# Reading a nanobody interface on a CsbD family protein, one mutation at a time

The target is a CsbD family protein from Paracoccus (possibly a single domain of it): MEWDRVAKNWLKLREDIQDKWSELSDEEIDIVAGNRERLAGKLQEKYGWTREHAEGEVDRFLRMGGTHGPGGGPDD

The starting nanobody, numbered sequentially along the chain: QVQLVESGGGLVQAGGSLRLSCAASGRTFNIKSTAWFRQAPGKEREFVAAVNRRGSTEYADSVKGRFTISRDNAKNTVFLQMNSLKPEDTAVYYCAANPFLGASDDDDFYDYWGQGTQVTVSS

Backbone model:
Amino acid sequence: MEWDRVAKNWLKLREDIQDKWSELSDEEIDIVAGNRERLAGKLQEKYGWTREHAEGEVDRFLRMGGTHGPGGGPDD
Amino acid sequence: QVQLVESGGGLVQAGGSLRLSCAASGRTFNIKSTAWFRQAPGKEREFVAAVNRRGSTEYADSVKGRFTISRDNAKNTVFLQMNSLKPEDTAVYYCAANPFLGASDDDDFYDYWGQGTQVTVSS
Repeated sequence: MEWDRVAKNWLKLREDIQDKWSELSDEEIDIVAGNRERLAGKLQEKYGWTREHAEGEVDRFLRMGGTHGPGGGPDD
Repeated sequence: QVQLVESGGGLVQAGGSLRLSCAASGRTFNIKSTAWFRQAPGKEREFVAAVNRRGSTEYADSVKGRFTISRDNAKNTVFLQMNSLKPEDTAVYYCAANPFLGASDDDDFYDYWGQGTQVTVSS
């Protein structure tokens, strides 16, 4: 899925985002407001990740949605 | 690749009921939400209802209270129970699917589409 479609549907994707990244609060998701760079920065802050790792997480989300665990092939 | 196949369409009198099915095959682990859209001749395709893997549902206002969307957790199949049908419900009904739990009334949101099933409601 392209980022433009994610940004367009940002509020509808709240549950997918929190399933992927449970440390993000509703308020933090609202602050990100569909901005890719802001999402990566928030992930760095909440998880202690490098920018590269956070950006890799965003890329994986775009390919496979917000799934963690056995039902989601994106962890491969 | 995901394939979606609709079934259960047909002709019914106003006030009657039909149950549509949307069966998914292929890489079905990529499907987290499924929606029904419909298109009548000469009109734009419109959202009907959606359900996700967690059971969350949405309905267009025109079908609330009459239509029920549900899913079979074990079989990658989604159903649309249509009750109290009206002639204005006449359309080709399409199922659509997406790898996100979030549902949208925007048909551009969905990656996978079926070929449709005809529903005709006569007076």

All structures and mutational effects below were computed, the effects being judged from modelled interfaces; nothing was measured at the bench.

## CDR3 and its CDR1 neighbor

The binder with F100I is predicted to bind the target less avidly than the parent sequence, which at this point was the starting nanobody. Position 100 lies early in CDR3. Neither version gave a trustworthy model of the complex, so the contacts cannot explain the drop. The mutation swapped a flat aromatic ring for a smaller, branched aliphatic chain, and loss of aromatic surface is a possible reason. F100 stayed.

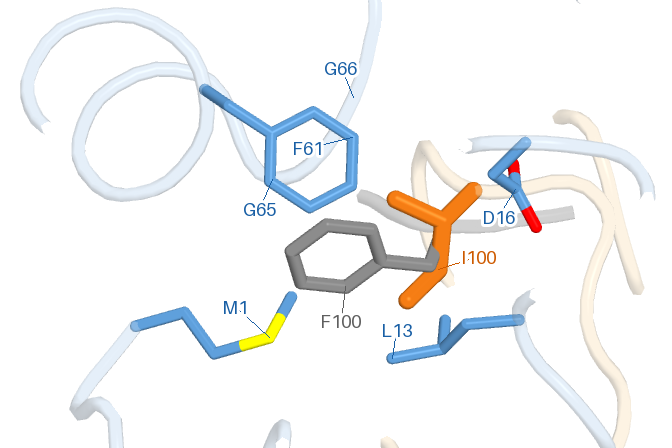
Close-up of F100I, with the old side chain gray, the new one orange, and target residues including M1, L13, D16 and F61 in blue. In every panel, a dashed line is a polar contact in that particular model; a bond that most other predictions lack is treated as absent in the text.

The D107E variant is predicted to show binding on par with the parent sequence. D107 sits in the acidic run D105 to D108 in CDR3. Again no reliable placement on the target was available before or after, so its role there is unknown. Glutamate keeps the negative charge and adds a little length, which may be why so little changed. The parent sequence kept D107.

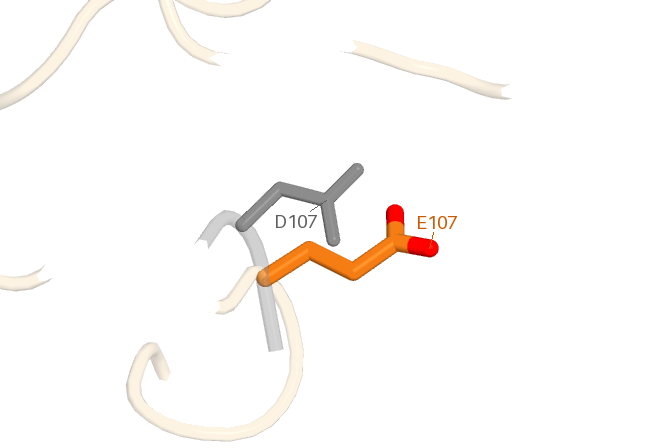
Close-up of D107E; no target residue is close enough to be drawn.

For predicted binding to the target, K32R was harmful. K32 is in CDR1, and both side chains are long and positively charged, so charge alone does not account for the loss. With no dependable pose for either version, the model offers no contact to blame. Arginine's head group is bulkier, but whether that mattered here is open. K32 was retained.

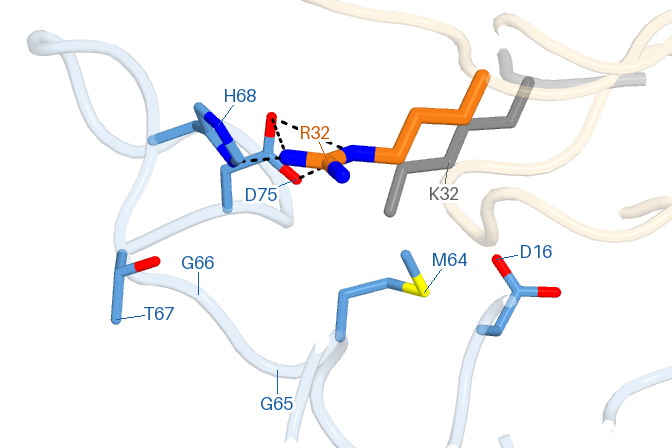
Close-up of K32R, with target residues including D16, M64, G66 and H68.

F109Y, late in CDR3 — predicted call: better. The parent sequence had no settled pose, but the variant did. In it, Y109 of the binder lay against M1, N9 and L13 of the target, while its backbone hydrogen-bonded to R5. Tyrosine keeps phenylalanine's aromatic ring and adds a polar hydroxyl, which may suit a patch where greasy M1 and L13 sit beside polar N9. The model shows no hydrogen bond from that hydroxyl, so this is only an inference. Y109 was carried forward into a new parent sequence.

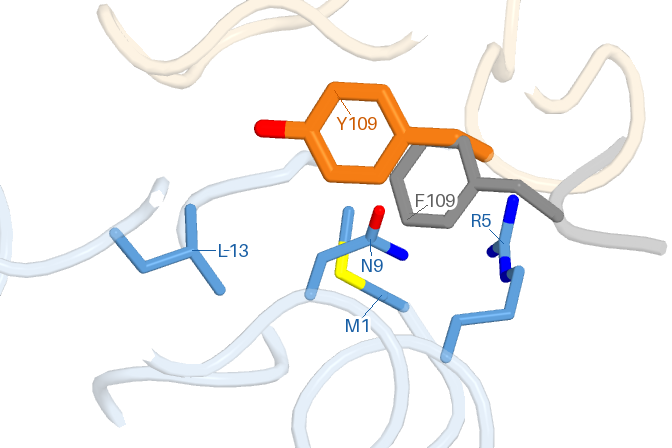
Close-up of F109Y, with target residues M1, R5, N9 and L13.

## CDR1 and the first half of CDR3

The binder with R27K is predicted to bind the target as avidly as the parent sequence. R27 is at the start of CDR1 and made no lasting contact with the target; K27 made none either. A swap between two positively charged residues away from the modelled contacts would be expected to matter little. The parent sequence was unchanged.

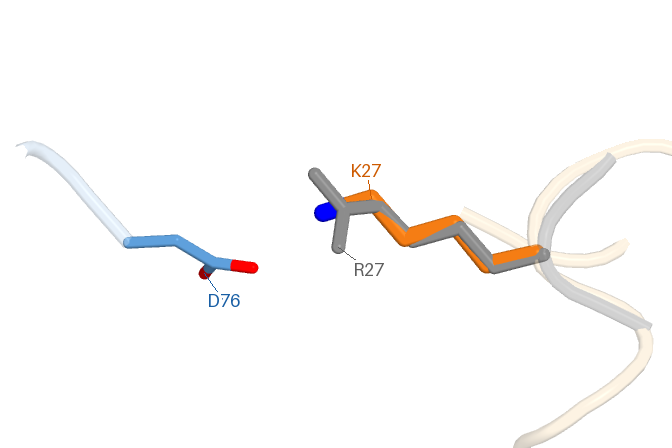
Close-up of R27K, the old binder laid onto the new pose, with target residue D76.

The G102L variant is predicted to show binding on par with the parent sequence. G102, in the middle of CDR3, used its backbone to hydrogen-bond to D16. L102 kept that bond and added a greasy side chain resting on N9, K12 and L13. The binder also shifted: K32's side chain picked up a hydrogen bond to the backbone of G66, but S104 lost its hydrogen bond to N9, and Y109 came away from N9 and L13. The new contacts were probably offset by the lost ones. G102 stayed.

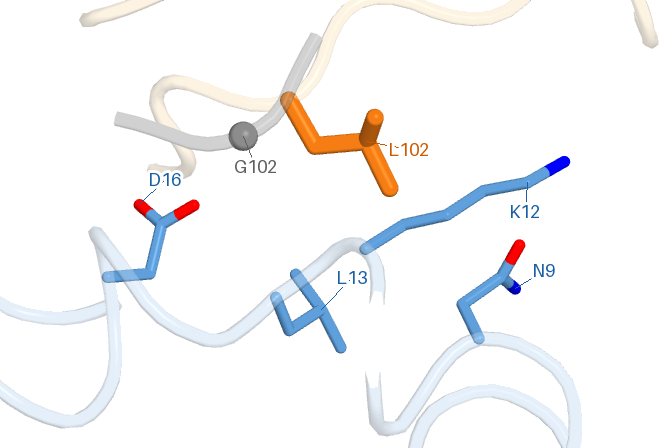
Close-up of G102L, with target residues N9, K12, L13 and D16.

For predicted binding to the target, P99G was beneficial. P99, near the start of CDR3, had only grazed D16, M64 and G65. With glycine there, the pose moved and the binder's backbone at 99 formed a hydrogen bond with the backbone of G65. Glycine has no side chain to hold two backbones apart, which likely helped this close approach. The new parent sequence therefore carried G99 along with Y109.

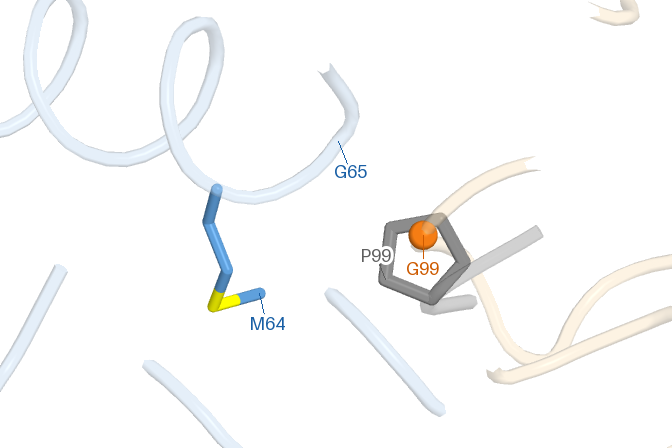
Close-up of P99G, with target residues M64 and G65.

## The acidic stretch and its surroundings

D108E — predicted call: no difference. D108 closes the acidic run in CDR3 and made only glancing contact with R5 of the target. E108 did the same. The charge is the same and the side chain just slightly longer, so a near-identical result is reasonable. D108 remained in the parent sequence.

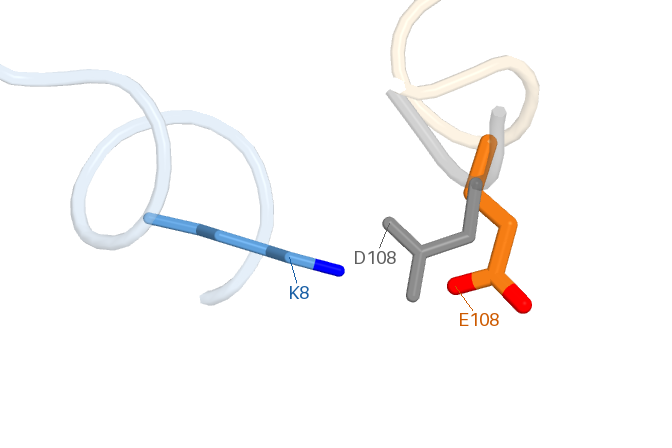
Close-up of D108E, with target residue K8.

The binder with N98Y is predicted to bind the target far less avidly than the parent sequence. N98, at the start of CDR3, had done little more than brush G65. The variant lost any convincing placement on the target, so what Y98 would touch cannot be said. One plausible reading is that a large aromatic ring does not fit where a compact polar side chain had been. N98 was kept.

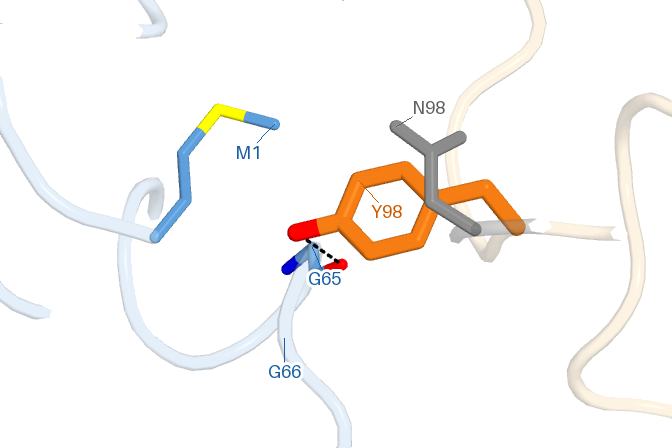
Close-up of N98Y, with target residues M1, G65 and G66.

The N30R variant is predicted to show binding on par with the parent sequence. In CDR1, the side chain of N30 hydrogen-bonded to the backbone of H68 in the target. R30 gave that up for light contact with M64, G66 and T67. Since losing the bond carried no noticeable predicted cost, it probably contributed little, or the new contacts made up for it. The parent sequence retained N30.

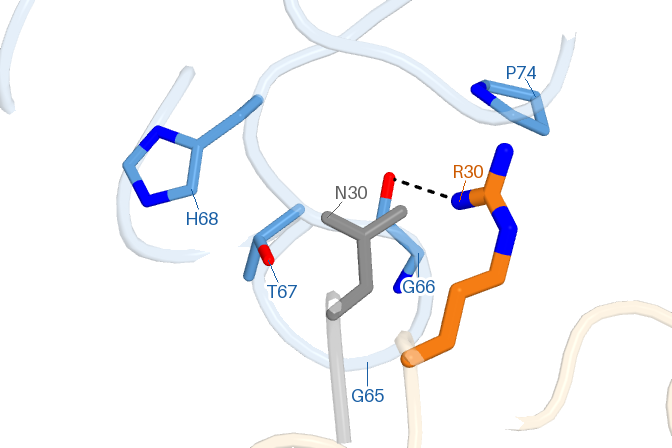
Close-up of N30R, with target residues including G66, T67 and H68.

For predicted binding to the target, D108N was inconsequential. This returned to the end of the acidic run, now removing the charge instead of lengthening the side chain. D108 had just skimmed R5; N108 hydrogen-bonded to R5 through its backbone, and D106 nearby settled against K8. Together with the glutamate result, this suggests that neither the charge nor the exact length at 108 was critical in this parent sequence, which again stayed as it was.

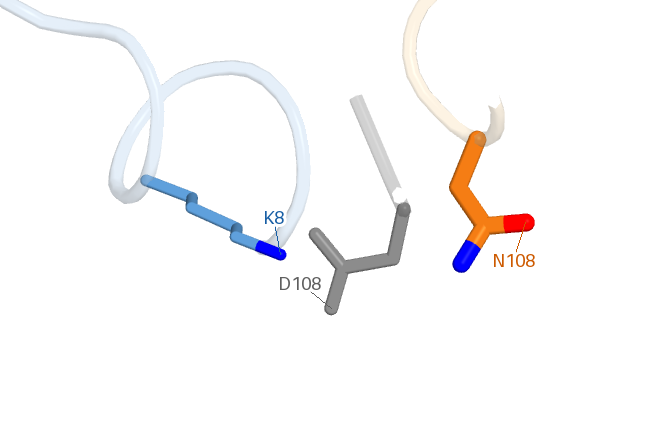
Close-up of D108N, with target residue K8.

## Both ends of CDR3

D111Q — predicted call: better. D111, near the end of CDR3, had formed a salt bridge with R5 of the target. Q111 is neutral and cannot do so; in a shifted pose it lay against M1 and G66 instead. Glutamine's longer, uncharged side chain may suit that surface better, although the contacts alone do not show why this outweighed a lost salt bridge. Q111 joined G99 and Y109 in the parent sequence.

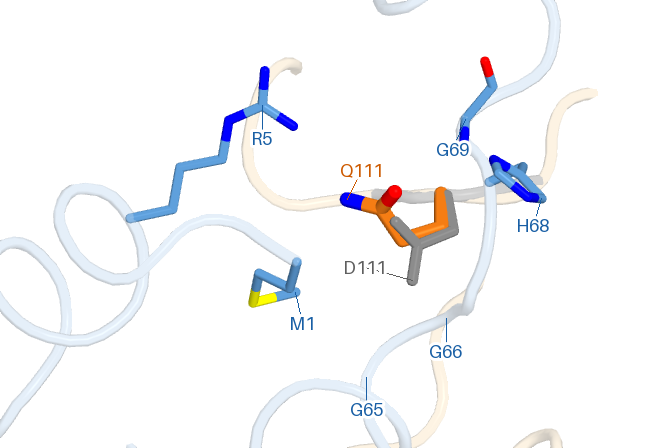
Close-up of D111Q, the old binder laid onto the new pose, with target residues including M1, R5 and G66.

The binder with G99N is predicted to bind the target less avidly than the parent sequence. G99 had been held to G65 by a hydrogen bond between the two backbones. With N99 the pose moved, that bond disappeared, and only slight contact with D16, R63 and M64 replaced it. Q111 also lost its contact with M1. Asparagine's side chain probably takes up space that the backbones need to meet. G99 stayed.

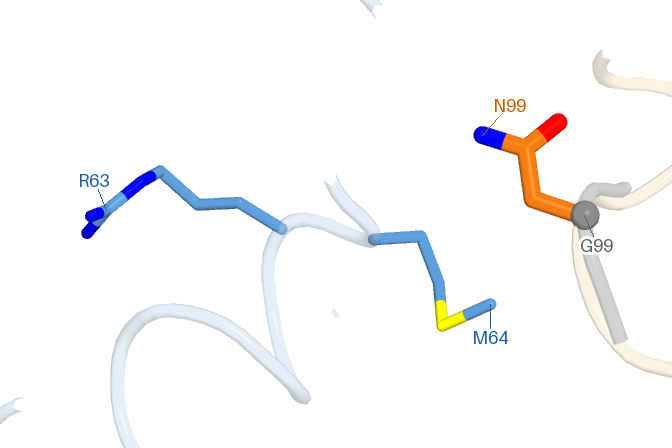
Close-up of G99N, the old binder laid onto the new pose, with target residues R63 and M64.

The N98L variant is predicted to show much weaker binding than the parent sequence. In the current pose N98 rested against M1 of the target, so a greasy leucine might look like a natural partner. The variant, however, had no believable pose, and its contacts are unknown. Tyrosine had also failed to keep a pose here, so the position seems to favor a compact polar residue over a larger or greasier one. N98 was retained.

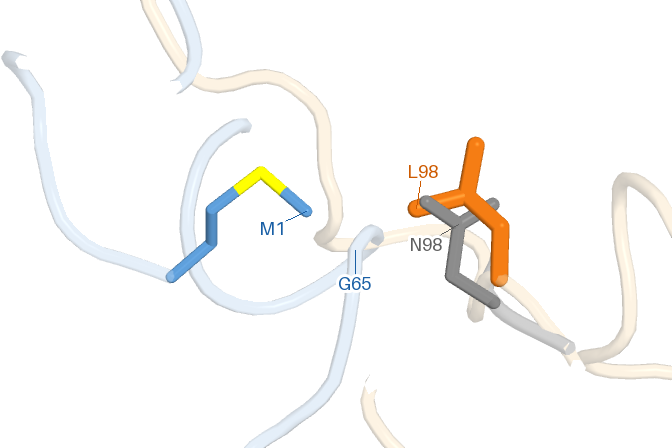
Close-up of N98L, the variant laid onto the earlier design's pose, with target residues M1 and G65.

For predicted binding to the target, G99P was severely harmful. It restored the starting residue, but in a binder that now had Y109 and Q111. P99 did press against G65, yet the backbone hydrogen bond was gone, F100 no longer reached M64, and Q111 left G66. Proline's rigid ring likely prevents the backbone contact that glycine allows. The parent sequence kept G99.

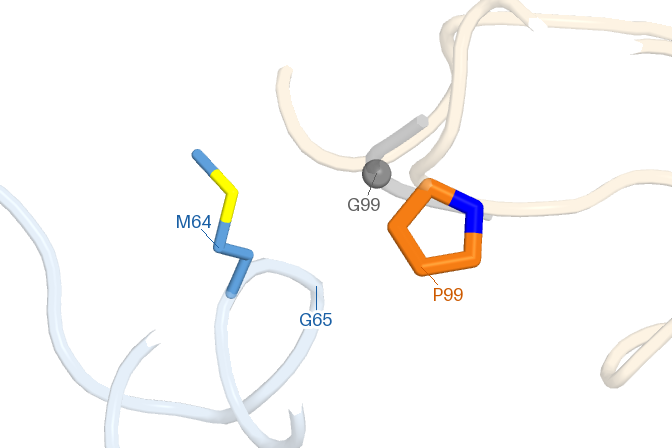
Close-up of G99P, with target residues M64 and G65.

F100I, now tried in the current parent sequence — predicted call: far worse. This time the model showed what F100 was doing: its ring sat among M1, L13, D16, F61, M64 and G65, a largely greasy patch on the target. I100 left no usable pose. Isoleucine is greasy too, so greasiness alone seems insufficient; the broader aromatic ring probably fills this site better. F100 remained.

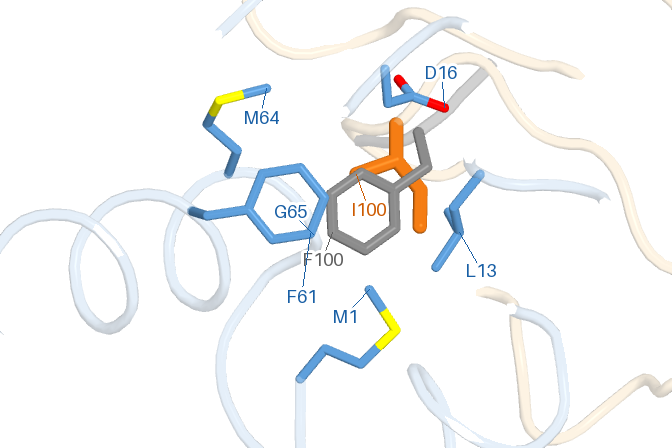
Close-up of F100I in the later parent sequence, with target residues including M1, L13, F61 and M64.

## Farther along CDR3

The binder with A103L is predicted to bind the target more avidly than the parent sequence. A103, in the middle of CDR3, made only marginal contact with K12, and L103 did no more. The modelled contacts therefore do not explain the gain. Leucine is larger and greasier than alanine, but how that helps is unclear. L103 was carried forward.

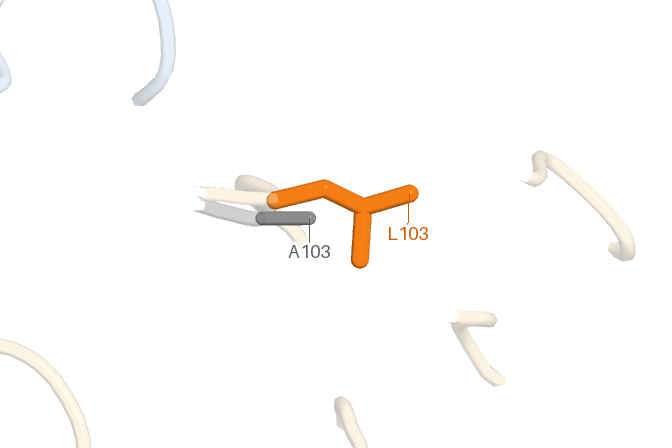
Close-up of A103L; no target residue is close enough to be drawn.

The Y109N variant is predicted to show much weaker binding than the parent sequence. Y109's ring had been lying across M1, N9 and L13. Asparagine is polar but has no ring, and the variant kept no credible pose. Losing the aromatic surface is the likeliest reason. Y109 stayed, and the parent sequence stood as the best design.

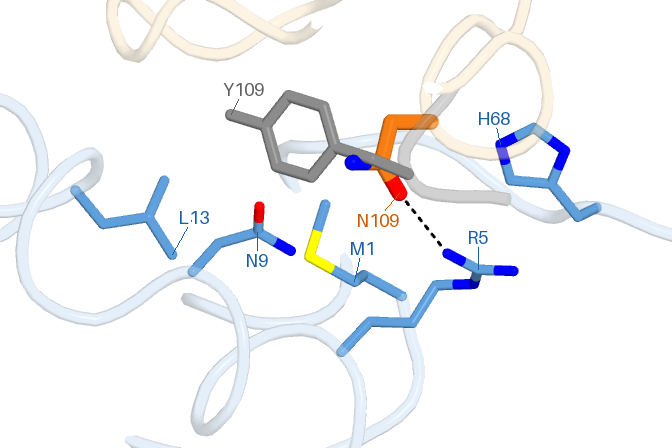
Close-up of Y109N, with target residues including M1, N9 and L13.

That design carries F109Y+P99G+D111Q+A103L, and is predicted to bind far more strongly than the starting nanobody: QVQLVESGGGLVQAGGSLRLSCAASGRTFNIKSTAWFRQAPGKEREFVAAVNRRGSTEYADSVKGRFTISRDNAKNTVFLQMNSLKPEDTAVYYCAANGFLGLSDDDDYYQYWGQGTQVTVSS

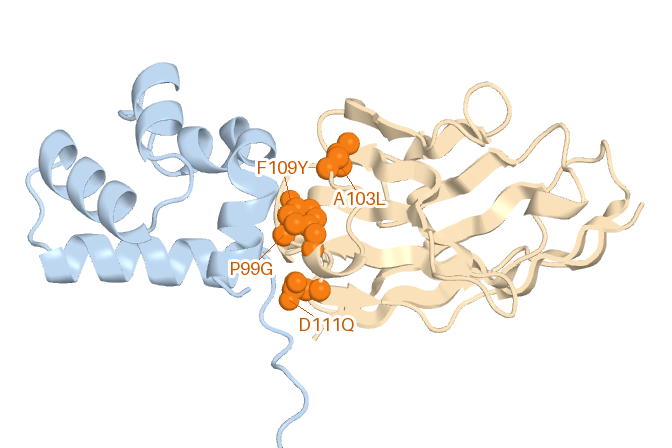
The whole final complex, target pale blue and binder pale orange, with the side chains that differ from the start as orange spheres.

## What this target wants from a binder

The predictions favor a CDR3 that puts aromatic rings on the greasy surface around M1 and L13. Position 100 wants phenylalanine, since isoleucine was predicted to lose ground in both backgrounds. Position 109 wants tyrosine: phenylalanine was predicted to be weaker there and asparagine much weaker.

Near the target's G65, small size matters. Glycine at 99 was favored over proline and asparagine, apparently because it lets the backbones meet. Asparagine at 98 was strongly favored over tyrosine and leucine. Glutamine at 111 was favored over aspartate, even at the cost of a salt bridge with R5. Leucine at 103 was favored over alanine, for reasons the model does not reveal.

Other positions were more forgiving in the backgrounds tested: 108 accepted glutamate or asparagine, 107 glutamate, 102 leucine, 30 arginine and 27 lysine. In CDR1, K32 was better left as lysine.

The final model also pairs R54 in CDR2 with E15 and D19, and D106 and D108 with K8. These match opposite charges sensibly, but R54 and D106 were never mutated, and the changes at 108 argue against leaning heavily on its charge. What the predictions advise avoiding is bulk at 98 or 99 and the loss of either aromatic ring at 100 or 109.